# Minibinder mutations against a Haloplanus TrkA family protein

The binder covers a mostly helical surface on a TrkA family potassium uptake protein from Haloplanus. Leucine, valine and alanine side chains make a hydrophobic patch there, bordered by charged and polar residues and short loops.

Target sequence: MKIRSLRRSTDETTDDGSGVDFCVLGGGPVAAAIARSLHADGHLVTAVDEGSDGAADHRVVRGDPTDLQQLAAADIGDGSTVIVATPRDERNLLLAQLVRTHFGVADVVVRVNDPDRHDVVAAAGHDPFCVSTALSTALVDELTRPVRENA

Starting binder, 64 residues: MSKRRSHKERVELYRENYEQYKKAYESVKDDDSDDSESMKDFKKVLKKVYKRLKRELKALEAQQ

A model of the two together, with the target as the first chain:
């Protein structure tokens, strides 16, 4: 399924109107780590963060992500993925709705802190990512893996 | 340069968002198994958002 991607990849034409690959909404260490990792992997990333000016190699728009002027400055385009990553599930529902309604972004990944809310967020039309489930799964897998090949 | 959304496309976007958030609220509104303050806040925000989407959809549909 990379037929058009392959043509476009080799063409690597300027997508001057395409916007960033990822926009990460919310401040704090989880949001910052996500943005940093995506940037390190070679993606074009903007973060929207009230706390601005940590040492970041990616672009940071300083401001409250519920402020539509700040979202407009984040260079969100048709092909962008928006990641809503605050520690408050109800705030994340609000932000996800604002982004979808005002920017029409189809690909919105929403941090979910309480796993009981995963299906509710999915029902709201977003792609939920439950951090507590992901963390516990990864940790248990690591602790119960018999022998690590890197040893 | 994404394509600018027509009025019809905007109506469809708002209707889809409204129906999805309404469905999400309906899935949780009568579930009393978790009565924490965090869950109460979650339901309250969900309710407020879908009702706002309903009003915005009606206003958008009335544009003629």
């Amino acid at each position: 399924m990379k037929i058009r991607s392959l043509r476009r990849s080799t063409d690597e034409t300027t997508d001057d109107g395409s916007g960033v690959d990822f926009c990460v909404l919310g401040g704090g260490p989880v949001a910052a780590a996500i943005a940093r990792s995506l940037h390190a992997d070679g993606h074009l990333v903007t973060a929207v963060d009230e706390g601005s000016d940590g040492a970041a190699d990616h672009r940071v728009v300083r401001g409250d992500p519920t402020d539509l002027q700040q979202l407009a400055a984040a260079d969100i385009g048709d092909g962008s993925t928006v990641i809503v990553a605050t520690p408050r599930d109800e705030r994340n529902l609000l932000l996800a709705q604002l982004v979808r309604t005002h920017f029409g972004v189809a690909d919105v990944v929403v941090r979910v802190n309480d796993p009981d809310r995963h299906d509710v967020v999915a029902a709201a039309g977003h792609d939920p990512f439950c951090v507590s489930t992901a963390l516990s799964t990864a940790l248990v897998d690591e602790l119960t893996r018999p022998v690590r090949e890197n040893a | 340069m994404s394509k600018r959304r027509s009025h019809k496309e905007r109506v469809e976007l708002y209707r889809e968002n409204y129906e999805q958030y309404k469905k999400a609220y309906e899935s949780v509104k009568d579930d009393d198994s978790d009565d924490s303050e965090s869950m109460k806040d979650f339901k309250k925000v969900l309710k407020k958002v879908y009702k706002r989407l309903k009003r915005e959809l009606k206003a958008l549909e009335a544009q003629q």

The binder's helix 1 lies against target R100, T101 and the stretch from V120 to H126. Its helix 2 meets target E90, L93, Q97 and R117. All structures and binding outcomes here are computational estimates, and none has been measured. Each step modifies the current lead, the best design so far.

## Step 1: A24->Y/D34->Y

Binder A24 in helix 1 rests on target V120, A123 and A124, while loop residue D34 sits near the like-charged target D114 and D116. The predicted result is a large regression from the current lead. No reliable pose emerges, possibly because tyrosine cannot fit where alanine sits, though either mutation could be responsible.

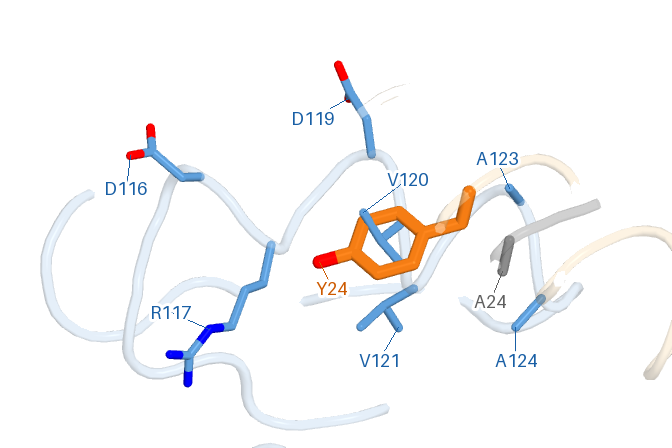
A24->Y overlaid on the earlier pose, with the old side chain gray, the new one orange and target residues, including V120, A123 and A124, blue. Throughout, dashed lines are the polar contacts of just the one model drawn; a bond that most other predictions lack is treated as absent in the text.

## Step 2: V28->S/L53->Y

Binder V28 in helix 1 touches target V120, and L53 in helix 2 touches target Q97. The pair seems to diminish predicted affinity sharply. The binder's placement becomes uncertain, so lost hydrophobic contact at 28 and crowding at 53 are only possible explanations.

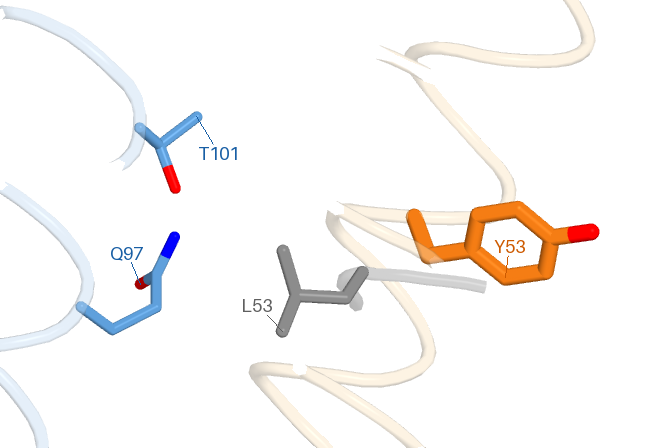
L53->Y overlaid on the earlier pose, beside target Q97 and T101.

## Step 3: Q20->P/Y21->G/V49->K/R52->N

Binder Q20 lies against target A124 and G125, and Y21 packs and hydrogen-bonds among target L93, Q97 and H126. Binder V49 touches target Q97, to which R52 hydrogen-bonds. In our computational screen, this set is predicted to weaken binding.

The pose shifts: G21 and N52 have no stable contacts, P20 keeps target A124, and K49 meets target L94. Proline beside glycine may also destabilize helix 1.

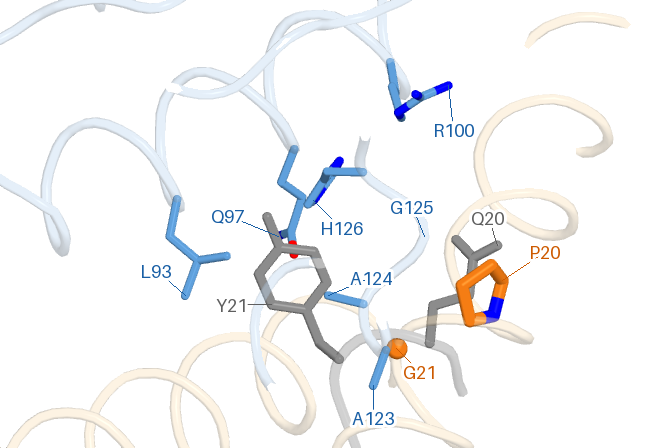
Y21->G/Q20->P near target L93, Q97, A124 and H126.

## Step 4: Y21->R/A24->L

Binder Y21 reaches target L93, Q97 and H126, and shares target A124 with A24. With these mutations, the modelled binder appears to hold the target far less tightly. It finds no dependable pose. Extra bulk at 24 is again a suspect, as is a charge beside the hydrophobic patch.

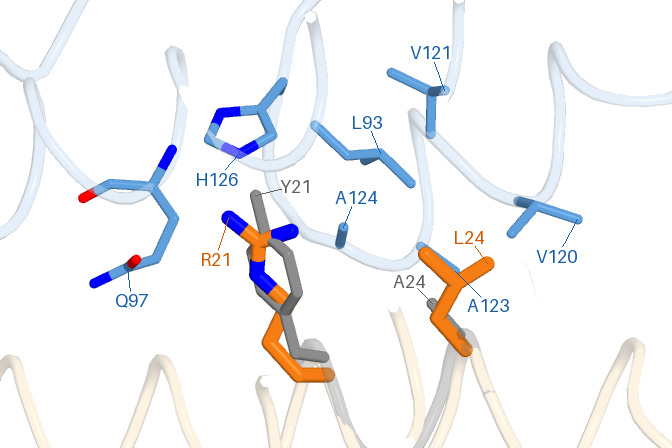
Y21->R/A24->L overlaid on the earlier pose, near target L93, Q97, V120 and A124.

## Step 5: N17->L/L53->V

Binder N17 leans on target R100, and L53 on target Q97. As I read the prediction, this is a non-event for binding, and it is not kept. Both replacements retain those partners, suggesting that neither contact needs its original side chain.

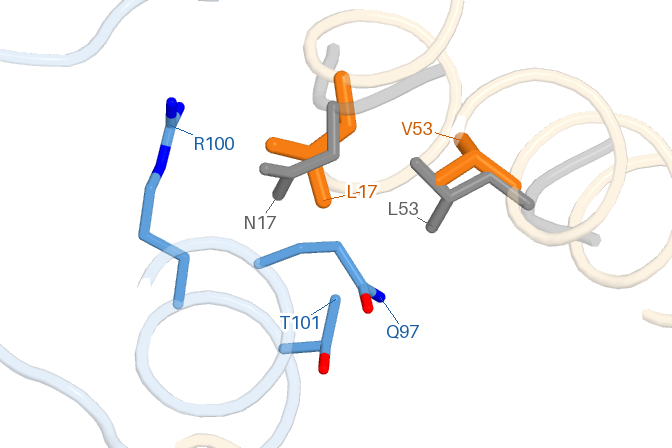
N17->L/L53->V with target Q97, R100 and T101.

## Step 6: Y21->F/F42->L

Binder Y21 hydrogen-bonds to target H126 and the backbone of L93 and Q97. Binder F42, in helix 2, nestles among target D89, E90, L93, R117 and V120. The computed result is a steep regression, with no trustworthy pose. Leucine may underfill the space around 42, but its effect cannot be separated from the change at 21.

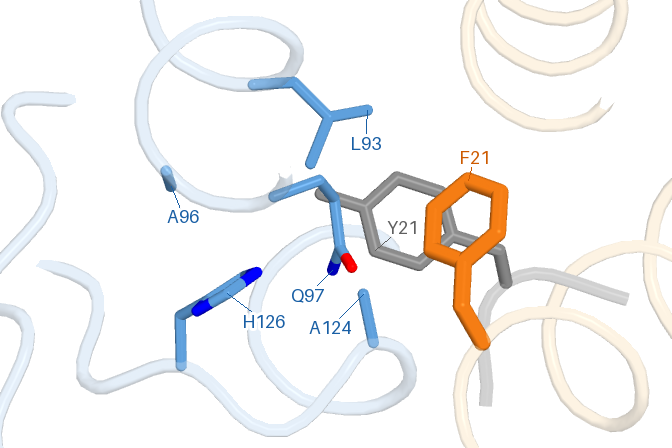
Y21->F among target L93, Q97, A124 and H126.

## Step 7: A24->L/S38->W

Binder A24 faces target V120, A123 and A124, and S38 in helix 2 hydrogen-bonds to target R117. The pair seems to diminish computed affinity greatly. The pose is unresolved, but both mutations put bulk where small residues approach the target, making crowding plausible.

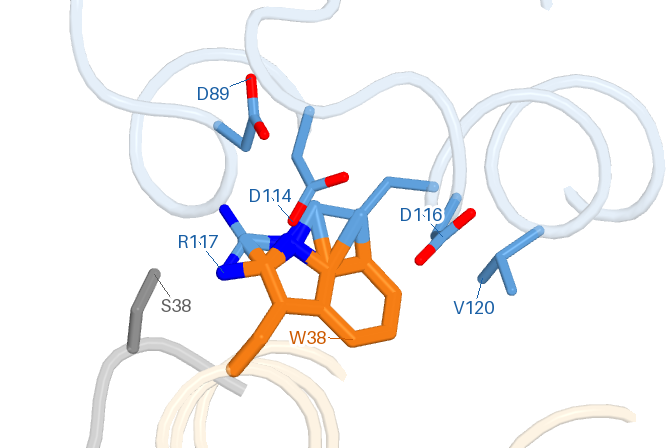
S38->W near target D114, D116 and R117.

## Step 8: M1->L/M39->Q

Binder M1 has no stable target contact, and M39 in helix 2 only grazes target R117. Our screen predicts stronger binding, and this becomes the current lead.

Q39 now hydrogen-bonds to target R117, and binder D34 no longer sits close to the target's acidic D114 and D116. Since L1 remains unengaged, the amide accepting a bond from arginine is the likelier explanation, although neither mutation is tested alone.

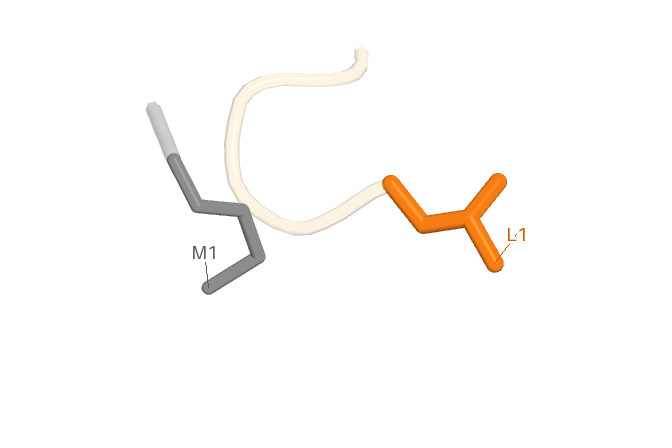
M1->L with the old binder overlaid on the new pose and no target residue close enough to draw.

## Step 9: L13->V/Q20->M/Y21->F/V49->A

In the current lead, L13 brushes target R100 and T101, Q20 hydrogen-bonds to target R100, Y21 bonds to target L93 and H126, and V49 touches target L94 and Q97. With this set, the binder appears much more loosely bound in the prediction.

V13 meets target T101, but A49 hardly reaches target L94. M20 and F21 pack without hydrogen bonds, and Q39 loses its bond to target R117. These polar losses may together outweigh new contacts with target L98 and H102.

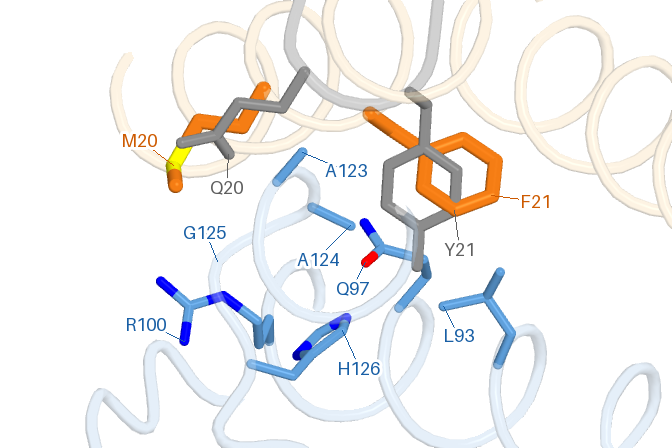
Y21->F/Q20->M near target L93, Q97, R100 and A124.

## Step 10: A24->I/S38->D

Binder A24 sits against target V120, A123 and A124, while S38 bonds to target R117. To my eye, the prediction is a heavy loss for binding, and no pose is credible. Aspartate might pair with arginine, but the target's nearby D114 and D116 could repel it, and isoleucine may crowd position 24.

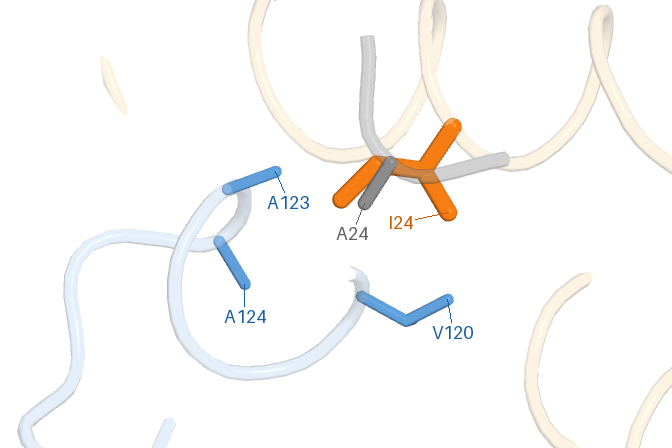
A24->I against target V120, A123 and A124.

## Step 11: S2->N/Q20->H/Y21->Q/D41->E

Binder S2 has no lasting contact, Q20 bonds to target R100, and Y21 bonds to target L93 and H126. Binder D41 presses against the like-charged target E90. The predicted result is an improvement, and all four mutations enter the current lead.

N2 hydrogen-bonds to the target backbone at T101, H102 and G104. H20 rests on target A124 and G125, and E41 touches target E90 without the close charge pairing. Q21 merely skims target A124, so tyrosine is dispensable in this combination. The new backbone bonds and reduced repulsion may compensate for it.

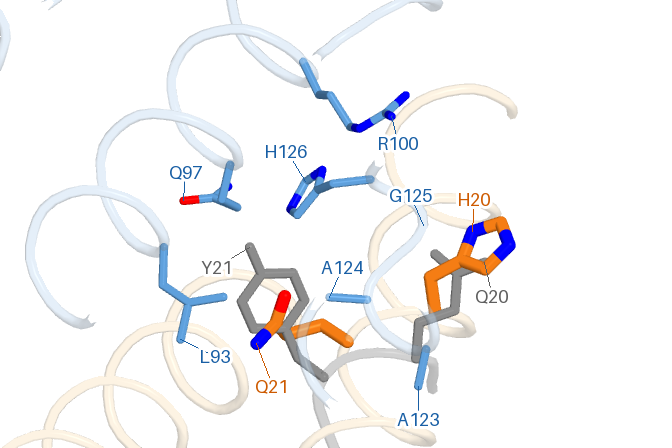
Y21->Q/Q20->H near target L93, Q97, A124 and G125.

## Step 12: L13->W/Y14->S/H20->W/F42->Y

Binder L13 and Y14 touch target T101, H20 covers target A124 and G125, and F42 fills the site around target L93 and R117. These mutations seem to cut predicted affinity severely. No convincing pose remains. Burying a hydroxyl at 42 could be costly, as could accommodating the tryptophans.

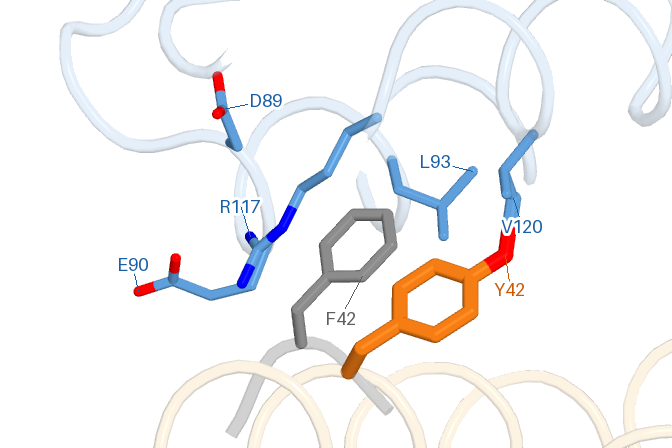
F42->Y among target D89, E90, L93, R117 and V120.

## Step 13: L1->M/R5->F/F42->Q/L46->V

Binder L1 touches target F103, R5 forms a salt bridge with target D78, and F42 and L46 both meet target L93. Our screen predicts much weaker binding. The binder cannot be placed reliably, perhaps because it gives up both the salt bridge and the aromatic ring at 42.

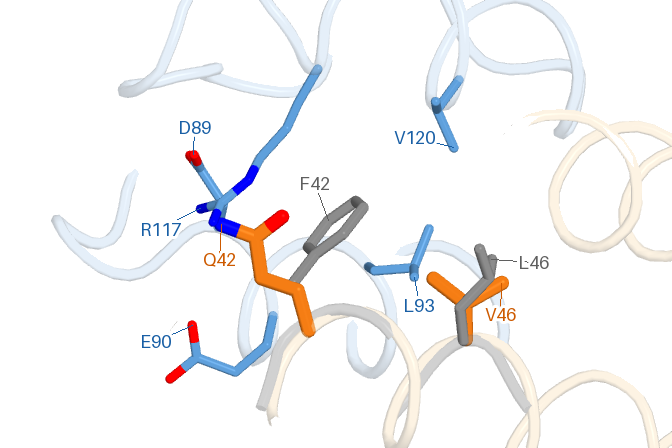
F42->Q/L46->V overlaid on the earlier pose, near target E90, L93 and R117.

## Step 14: A24->M/F42->A

Binder A24 touches target A123 and A124, and F42 spans target D89, E90, L93, R117 and V120. With this pair, the modelled binder appears to bind far less tightly and has no settled pose. Methionine probably overfills a tight spot while alanine leaves a cavity.

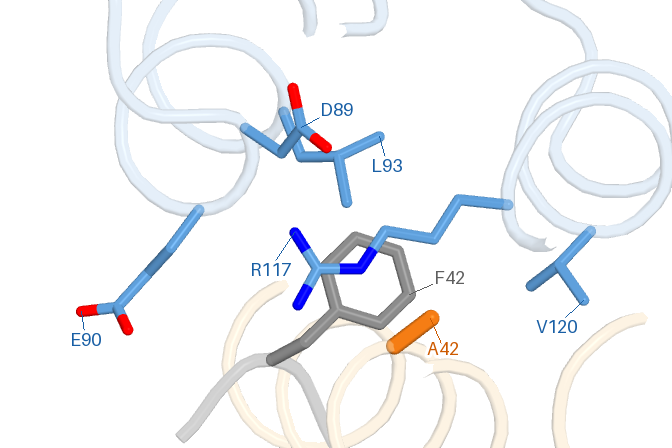
F42->A among target D89, E90, L93, R117 and V120.

## Step 15: K23->A/S38->K

Binder K23 in helix 1 lies on target A123, and S38 bonds to target R117. I read this as a large predicted loss for binding. The new contacts are uncertain, but lysine at 38 would bring bulk and positive charge to an arginine. Trimming K23 may contribute too.

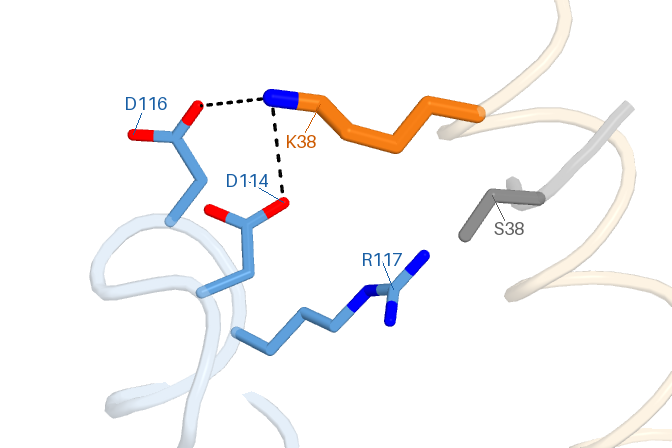
S38->K near target D114, D116 and R117.

## Step 16: L1->N/K58->E

Binder L1 touches target F103, while K58 in helix 2 has no regular partner. The computed result is essentially no change, so the current lead stays. N1 grazes target I76 and G77, and N2 loses its bonds to target T101 and H102, suggesting that those particular bonds matter little.

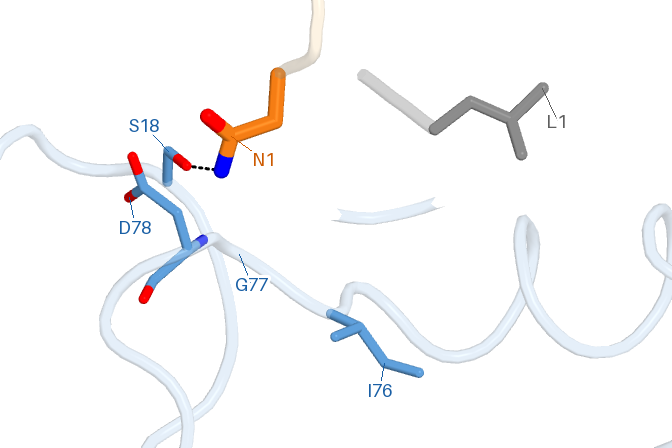
L1->N near target I76, G77 and D78, with the old binder overlaid on the new pose.

## Step 17: N2->H/E41->P

Binder N2 bonds to the target backbone around H102, and E41 rests on target E90. The pair seems to diminish predicted affinity. H2 disengages, P41 scarcely reaches target E90, and S38 loses a bond to target R117, although Q39 gains one to target D114. Proline may distort helix 2, but the loosened N-terminus could also count.

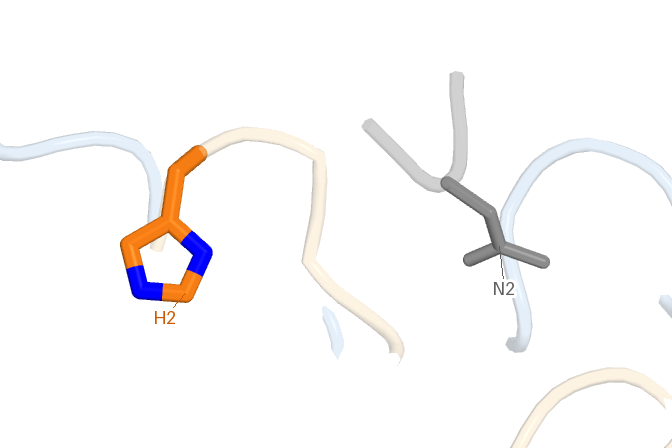
N2->H with the old binder overlaid on the new pose and no target residue near enough to show.

## Step 18: R4->D/R52->K

Binder R4, in the N-terminal loop, has no persistent contact, and R52 bonds to target Q97. Our screen predicts roughly unchanged binding, and the current lead stands. K52 lets go, but binder N17 and Q21 now hydrogen-bond to target Q97, which may offset the loss.

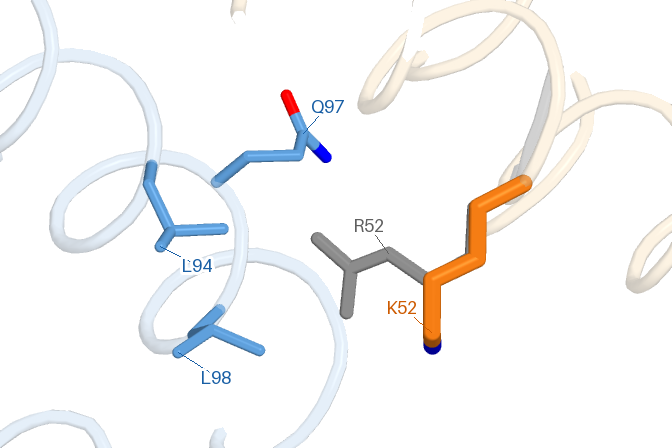
R52->K near target L94, Q97 and L98.

## Step 19: L46->A/V49->G

On helix 2, binder L46 touches target L93, and V49 touches target L94 and Q97. With both shortened, the binder appears to bind more tightly in the prediction, and it becomes the current lead.

A46 only brushes target L93, but the G49 backbone hydrogen-bonds to target Q97. Binder Y14 gains a bond to target H102, and L53 reaches target T101. Smaller side chains may let the helix settle closer, outweighing glycine's usual cost to a helix and the return of binder D34 toward target D114.

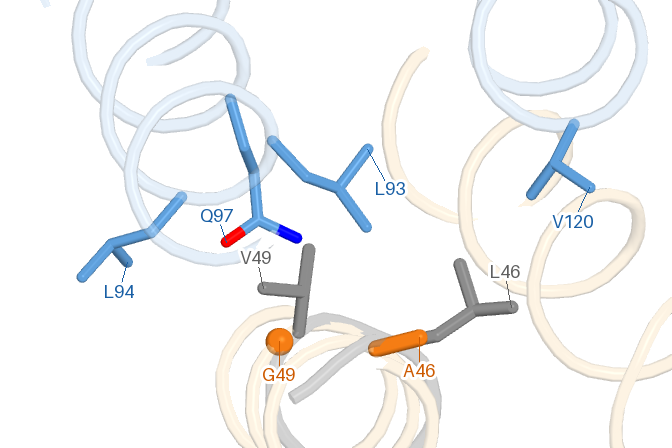
V49->G/L46->A near target L93, L94 and Q97.

## The resulting design

The best design comes from step 19 and is predicted to bind far better than the start. It carries M1->L/M39->Q, S2->N/Q20->H/Y21->Q/D41->E and L46->A/V49->G.

Its sequence: LNKRRSHKERVELYRENYEHQKKAYESVKDDDSDDSESQKEFKKVAKKGYKRLKRELKALEAQQ

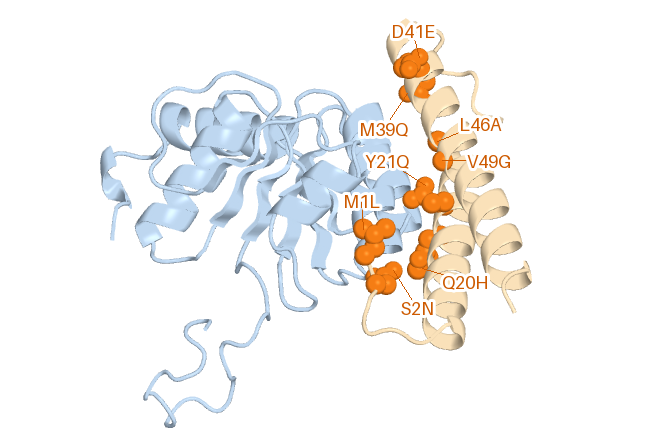
The whole final complex, with the target pale blue, the binder pale orange and side chains that differ from the start as orange spheres.

## What this target wants from a binder

The predictions favor phenylalanine at binder position 42, among target D89, E90, L93, R117 and V120, and alanine at 24, against target V120, A123 and A124. They also favor neutral hydrogen-bonding partners for target R117: serine at 38 and glutamine at 39. Every variant that replaces A24, S38 or F42 is predicted to bind far worse, although each carries other mutations too.

Facing target L93 and Q97, the favored combination is small, with alanine at 46 and glycine at 49. Binder H20, Q21, E41 and N2 are favored as a group. In the best design, N2 and R5 hold the target backbone around G104, and R5 pairs with target D78. Binder positions 17, 52 and 53 accept some substitutions with little predicted effect.

The predictions argue against bulk at 24, bulk or charge at 38, and even close substitutes for phenylalanine at 42. More tentatively, they disfavor proline within either helix and phenylalanine at 21.